The target is the secretion system C-terminal sorting domain-containing protein of Porphyromonas gingivalis.

Target sequence: MSQIAGYFSSDSGVYPNPVKDVLNIKHEGDFGVRIFDFSGRLVLSMENTRMIGVKVLTAGAYVIKLMTQGSTPAERFIKL

Starting nanobody, numbered sequentially rather than by an antibody scheme: QWQLVESGGGLVQAGGSLRLSCTASGFTFSDGFVGWYRQTAGNEREWVAFILTNGNTFYADSVKGRFTISRDNAKNTVYLQMNSLKPEDTAVYYCAAIDVPENKRSWGQGTPVTVSS

Folding the sequences together gives this model.
Amino acid sequence: MSQIAGYFSSDSGVYPNPVKDVLNIKHEGDFGVRIFDFSGRLVLSMENTRMIGVKVLTAGAYVIKLMTQGSTPAERFIKL
Amino acid sequence: QWQLVESGGGLVQAGGSLRLSCTASGFTFSDGFVGWYRQTAGNEREWVAFILTNGNTFYADSVKGRFTISRDNAKNTVYLQMNSLKPEDTAVYYCAAIDVPENKRSWGQGTPVTVSS
């Protein structure tokens, strides 16, 4: 059974974008966090975390996915 | 089918300028992250610039003040204006796009830029 990828709903999101140090997640419910670099490599993985230190990531574009039941909302962000 | 085609690379003297173009077919830039990466032989690709859907632009420290990214949505094209070029800007420049709903990443074939001293 494939999961459906999509954008975050209007009640959800990640901020700030661009981000330097800490990426914040607004999303209701339990979720896993998966952050991928532009090549598609998984570079950070966490569970039920709404504040994520991203200082370790190199500057560039990233995709964050929230692993939830039935869906995987995703968004792009720029790390400065 | 999704394609990105870069053009505008070439040989240029230090201090000179080039304008790179990237035209998309099979999809529209309007809701994508679009930008440029570059790669020298033996190294990982390096982010250069991105332009967001809202028109905001962001640059790597190494190119700030010299490079400008812009977009023409009517032509489905993104440009990189490179001024005050230095030998260290020599690289293959790749147009890059990502579409979150499909988690699809696209690269062009690259356009070589050589900056001679």
């Amino acid at each position: 059974m494939s999961q459906i990828a999509g954008y975050f709903s209007s009640d959800s999101g990640v901020y700030p974008n661009p981000v330097k140090d800490v990426l914040n997640i607004k999303h209701e419910g339990d979720f896993g966090v998966r952050i991928f670099d532009f090549s598609g490599r998984l570079v950070l993985s966490m569970e039920n975390t709404r504040m994520i230190g991203v200082k370790v990531l190199t500057a560039g574009a990233y995709v964050i996915k929230l692993m939830t039941q039935g869906s995987t909302p995703a968004e792009r962000f720029i790390k400065l | 089918q999704w394609q990105l085609v870069e053009s505008g690379g070439g040989l240029v003297q230090a201090g000179g300028s080039l304008r790179l173009s990237c035209t998309a077919s099979g999809f529209t830039f309007s809701d994508g992250f679009v930008g440029w990466y570059r790669q020298t032989a033996g190294n990982e690709r390096e982010w250069v610039a991105f332009i967001l859907t809202n028109g905001n632009t962001f640059y790597a420290d190494s190119v700030k003040g010299r490079f400008t990214i812009s977009r023409d949505n009517a032509k489905n094209t993104v440009y990189l204006q490179m001024n005050s070029l230095k030998p260290e800007d020599t690289a293959v420049y790749y147009c890059a796009a990502i579409d979150v709903p499909e988690n699809k990443r696209s690269w062009g074939q690259g356009t070589p830029v050589t900056v001679s001293s």

Every structure and outcome here is computed, with nothing measured in a laboratory.

How does Phe58Asp/Arg105Glu compare with the starting nanobody, our first template? In CDR2, Phe58 rests on target Pro18 and Ile78. In CDR3, Arg105 touches target Phe38 and Gly40 and hydrogen-bonds to the backbone of Asp37 and Phe38.

Prediction: It probably underperforms the template, which stays. No reliable binding pose emerges. Aspartate cannot replace a nonpolar ring, and glutamate cannot donate arginine's hydrogen bonds, so either could be responsible.

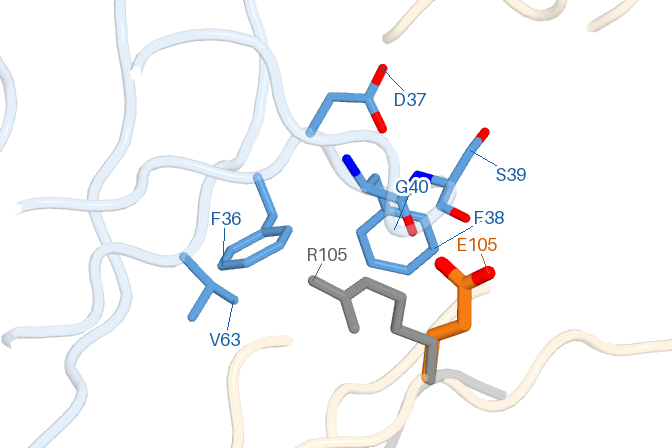
Arg105Glu overlaid on the template's pose near target Asp37, Phe38 and Gly40, with the old side chain gray, the new one orange and target residues blue. In every panel, a dashed line is a polar contact in that particular model; only those that persist from model to model count as bonds in the text.

Does Phe33Tyr/Phe58Asp hurt binding? Phe33, in CDR1, lies along target Arg76, Phe77 and Ile78, while the binder's Phe58 covers target Pro18 and Ile78.

Prediction: Yes, it is expected to hurt. The binder cannot be placed with confidence. Asp58 is common to both steps so far, making it a suspect, but the added hydroxyl at 33 may also matter.

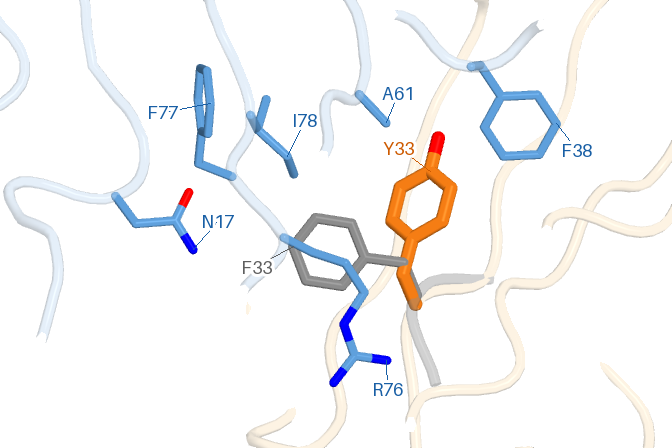
Phe33Tyr overlaid on the template's pose beside target Arg76, Phe77 and Ile78.

Suppose we introduce Phe50Tyr/Ile98Thr. Phe50 in CDR2 touches target Ala61 and Ile78. Ile98 in CDR3 sits against target Phe38, Val63 and Arg76, its backbone hydrogen-bonding to that arginine. Does binding drop?

Prediction: Yes, it is predicted to drop. No convincing complex forms, perhaps because both changes bring hydroxyls into largely nonpolar contacts.

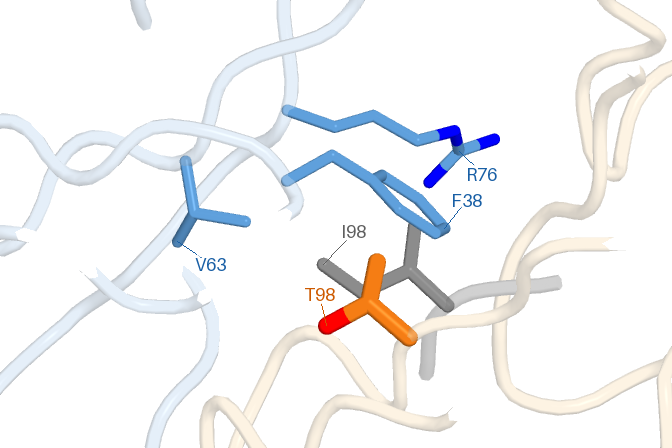
Ile98Thr with target Phe38, Val63 and Arg76.

Would you keep Ile98Thr/Val100Tyr or drop it? Both positions are in CDR3, where Ile98 meets target Phe38, Val63 and Arg76, and Val100 meets target Tyr7, Val63 and Ala74 through Arg76.

Prediction: Drop it; modelled binding suffers. The pose is uncertain. Threonine offers less nonpolar surface and tyrosine needs more room, but this step cannot separate their effects.

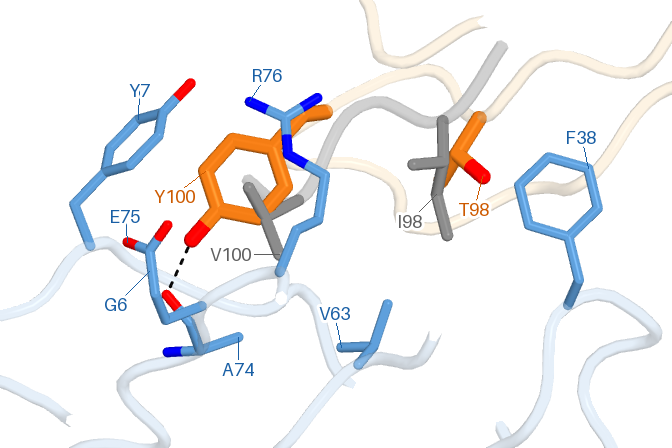
Ile98Thr/Val100Tyr among target Tyr7, Phe38, Val63 and Arg76.

How does Ala96Leu/Pro101Leu fare against the template? In CDR3, Ala96 touches target Phe38, and Pro101 touches target Tyr7.

Prediction: It probably does worse. There is no dependable pose to inspect. Leucine could crowd the space at 96, and losing proline could loosen the loop.

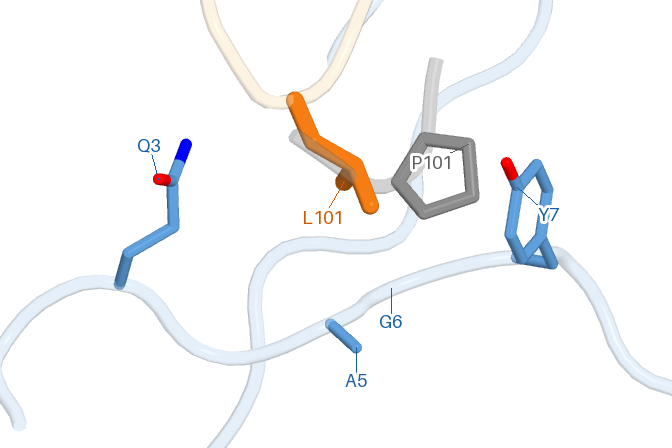
Pro101Leu near target Ala5, Gly6 and Tyr7.

Does Phe33Arg/Pro101Ala harm binding? It replaces the ring lying on target Arg76, Phe77 and Ile78, and the proline against target Tyr7.

Prediction: Yes, computed binding weakens. The binder finds no clear placement. A positive charge beside target Arg76 is a plausible cost, as is a more flexible CDR3.

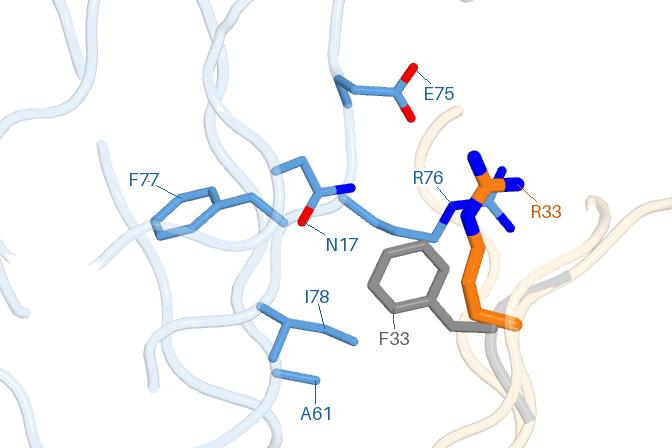
Phe33Arg overlaid on the template's pose near target Arg76, Phe77 and Ile78.

Assume Phe58Leu alone, at the CDR2 contact with target Pro18 and Ile78. Does binding fall?

Prediction: Yes, it is expected to fall. Even this conservative change leaves no trustworthy pose. Hydrophobicity alone seems insufficient here, possibly because a flat aromatic face fits better against proline.

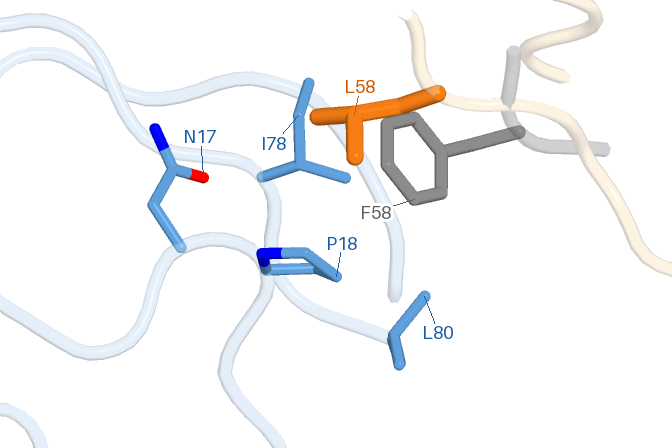
Phe58Leu with target Pro18, Ile78 and Leu80.

Would you keep Leu52Lys, which puts a charge where a CDR2 leucine touches target Ile78?

Prediction: Either way; predicted binding hardly shifts, and the template stays. Lys52 still touches target Ile78, probably using its hydrocarbon stem while the charged tip remains in water.

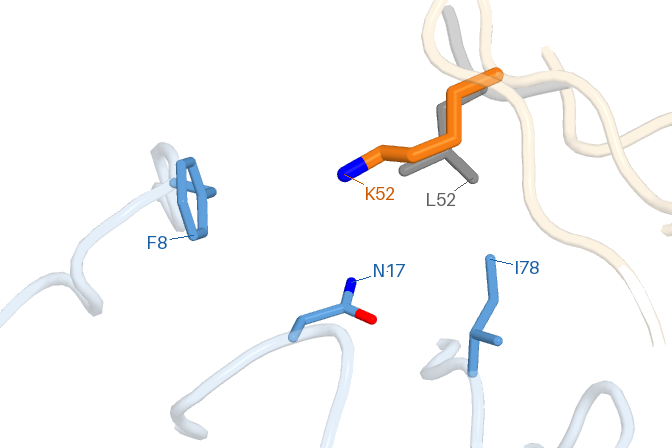
Leu52Lys near target Phe8, Asn17 and Ile78.

How does Phe33Trp/Phe58Trp compare with the template? The first phenylalanine contacts target Arg76, Phe77 and Ile78, and the second target Pro18 and Ile78.

Prediction: It probably outperforms the template, and takes its place. Trp33 keeps the same partners, Trp58 meets target Pro18 and Leu80, and the binder's Phe50 now reaches target Phe38. Broader rings may fill the interface better, though neither change can be credited alone.

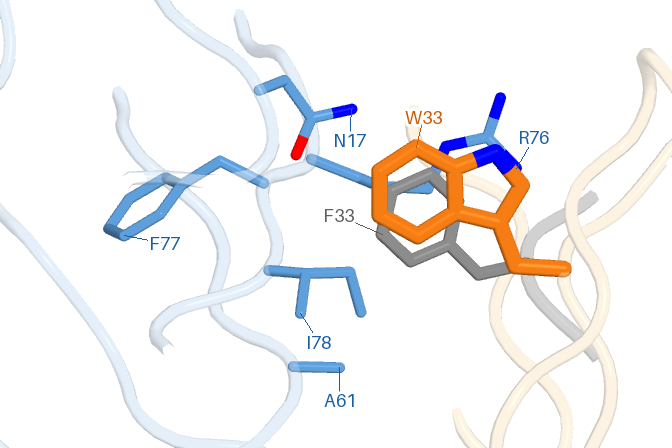
Phe33Trp against target Arg76, Phe77 and Ile78.

Does Asp31Glu/Val100Leu hurt binding? In the new template, CDR1's Asp31 only grazes target Arg76, while Val100 lies on target Ala74, Glu75 and Arg76.

Prediction: No, it is predicted to help, and both changes join the template. Leu100 holds those contacts and adds target Tyr7, whereas Glu31 has no consistent partner. Leucine's longer reach is a possible explanation, but its effect is not isolated.

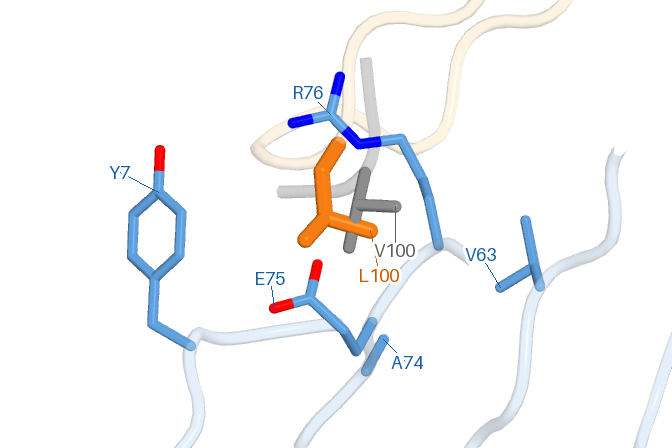
Val100Leu with target Tyr7, Ala74, Glu75 and Arg76.

Suppose we add Gly32Tyr/Leu52Tyr. Gly32 in CDR1 scarcely reaches target Arg76, and Leu52 rests on target Ile78. Does binding drop?

Prediction: Yes, modelled binding drops. Tyr32 stays marginal, while Tyr52 keeps target Ile78 and hydrogen-bonds to target Asn17. The binder's Phe50 loses target Phe38, suggesting that the added bulk disturbs packing elsewhere.

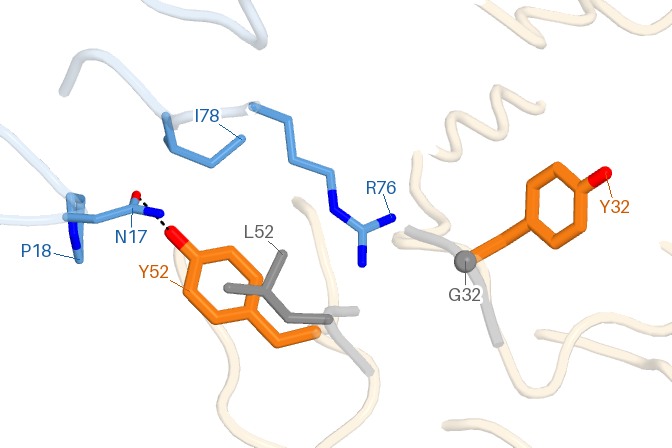
Gly32Tyr/Leu52Tyr near target Asn17, Arg76 and Ile78.

Would you keep or drop Trp33Tyr/Arg105Glu? The binder's Trp33 spans target Arg76, Phe77 and Ile78, and its Arg105 leans on target Phe38.

Prediction: Drop it; binding is expected to suffer badly. No credible pose remains. The smaller ring may cover the strand less well, and glutamate may be repelled by nearby target Asp37.

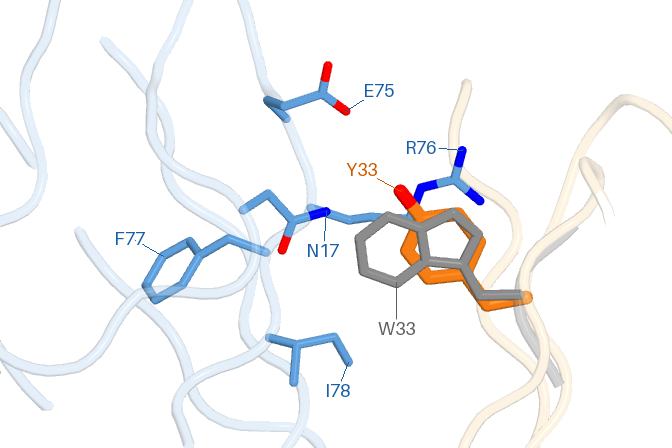
Trp33Tyr overlaid on the template's pose beside target Arg76, Phe77 and Ile78.

How does Ala96Lys/Arg105Glu measure up? In the template, both CDR3 residues contact target Phe38.

Prediction: It probably falls far short of the template. The binder's placement becomes unreliable, perhaps because burying charged groups against that nonpolar ring is costly. Either change could be to blame.

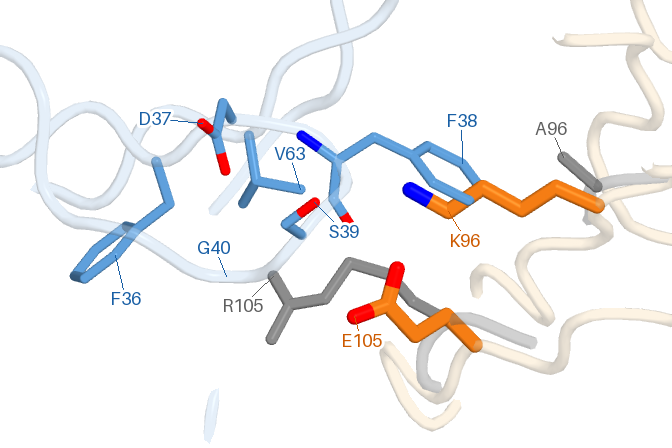
Ala96Lys/Arg105Glu overlaid on the template's pose around target Asp37, Phe38 and Gly40.

Does Ala97Phe hurt binding? This CDR3 alanine only brushes target Phe38.

Prediction: Yes, it is predicted to hurt. The ring gains no real hold on target Phe38, and the binder's Leu100 loses target Ala74. The loop may shift to accommodate the extra bulk.

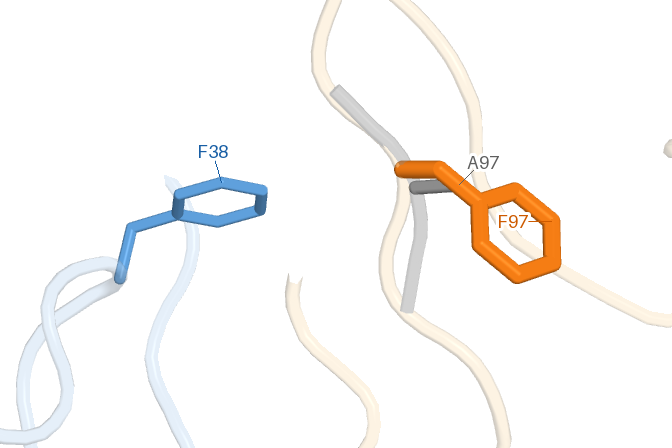
Ala97Phe beside target Phe38.

Assume we make Ala96Ile/Leu100Tyr. The binder's Ala96 abuts target Phe38, and its Leu100 lies on target Tyr7 and Ala74 through Arg76. Does binding fall?

Prediction: Yes, computed binding falls sharply. Both new residues keep those partners, Tyr100 hydrogen-bonds to target Glu75, and further contacts appear along target Phe36 through Phe38. But the binder's Phe50 and Ile98 both lose target Phe38, and Ile98 loses its backbone hydrogen bond to target Arg76. Larger side chains may pry apart contacts worth more than those they add.

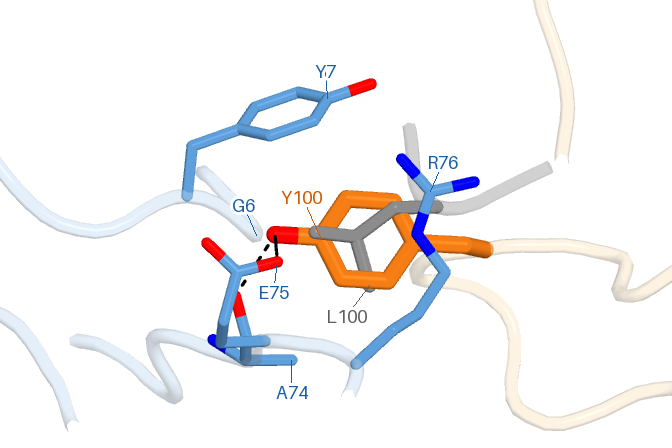
Leu100Tyr with target Tyr7, Ala74, Glu75 and Arg76.

Would you keep Trp58Tyr or drop it? In the current template, this CDR2 tryptophan rests on target Pro18.

Prediction: Keep it; modelled binding improves, and this becomes the template. Tyr58 holds target Pro18 and regains Ile78, while the backbone of the binder's Glu31 hydrogen-bonds to target Arg76. A single ring may fit this spot better than tryptophan while retaining the flat face that leucine lacks.

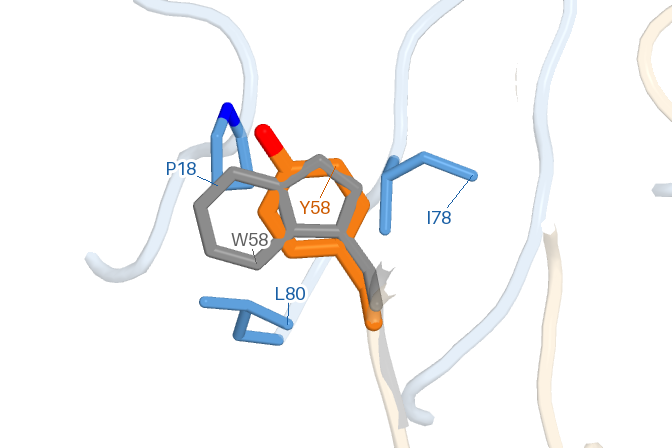
Trp58Tyr with target Pro18, Ile78 and Leu80.

How does Trp33Tyr/Ser106Tyr compare with this template? The binder's Trp33 covers target Arg76, Phe77 and Ile78, while Ser106 in CDR3 just skims target Phe38.

Prediction: It probably does far worse. Tyr33 keeps those partners and hydrogen-bonds to target Asn17, and Tyr106 remains peripheral. The binder's Arg105 gains target Val63 and a hydrogen bond to the Asp37 backbone, but its Tyr58 loses target Ile78. These contacts hardly explain so large a decline.

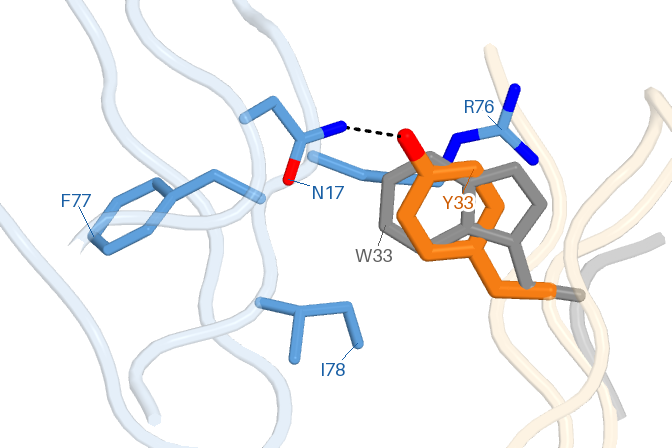
Trp33Tyr among target Asn17, Arg76, Phe77 and Ile78.

Does Trp33Ser hurt binding? It changes only the CDR1 residue lying along target Arg76, Phe77 and Ile78.

Prediction: Yes, it is expected to hurt severely. The binder has no well-defined position, probably because serine is too small and polar to cover that strand.

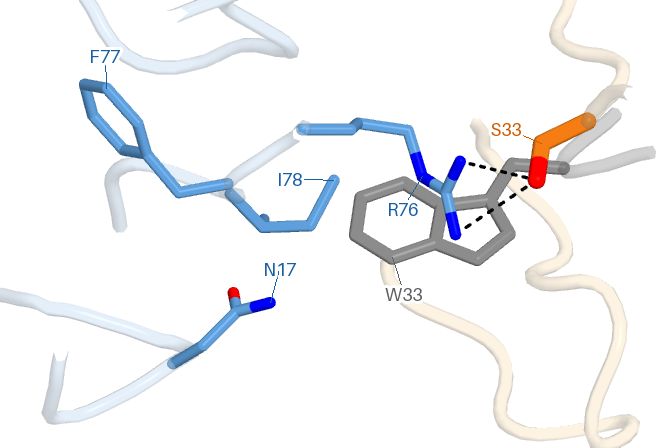
Trp33Ser beside target Arg76, Phe77 and Ile78.

The best design overall carries Asp31Glu/Phe33Trp/Phe58Tyr/Val100Leu. It is predicted to bind far better than the start, with moderate confidence in the modelled interface.

Final sequence: QWQLVESGGGLVQAGGSLRLSCTASGFTFSEGWVGWYRQTAGNEREWVAFILTNGNTYYADSVKGRFTISRDNAKNTVYLQMNSLKPEDTAVYYCAAIDLPENKRSWGQGTPVTVSS

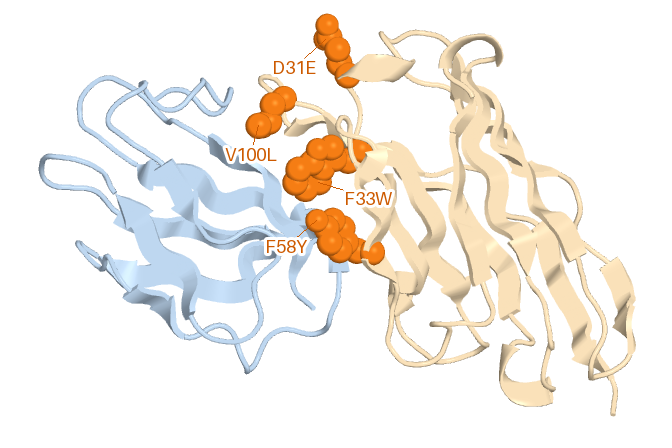
The whole final complex, with the target pale blue, the binder pale orange and side chains that differ from the start as orange spheres.

So what does this target want from a binder? The predictions favor close, largely nonpolar packing around target Phe38 and along the strand from Arg76 to Ile78. On the binder, that means aromatic rings at 33 and 58, with tryptophan and tyrosine respectively the best pairing tried. It also appears to mean keeping Phe50, a small Ala96, aliphatic side chains at 98 and 100, Pro101 and Arg105, although these positions are only ever changed in pairs. The untested framework residues Tyr37, Trp47 and Trp107 complete the packing, and the binder's Glu44 forms a salt bridge with target Arg41. Position 52 tolerates lysine as well as leucine.

The predictions disfavor losing the ring at 33 or 58 and adding one at 97. Paired changes also argue against bulk at 96, threonine at 98, tyrosine at 33 or 100, and glutamate at 105. An extra hydrogen bond seems a poor trade when the packing on target Phe38 or Ile78 gives way.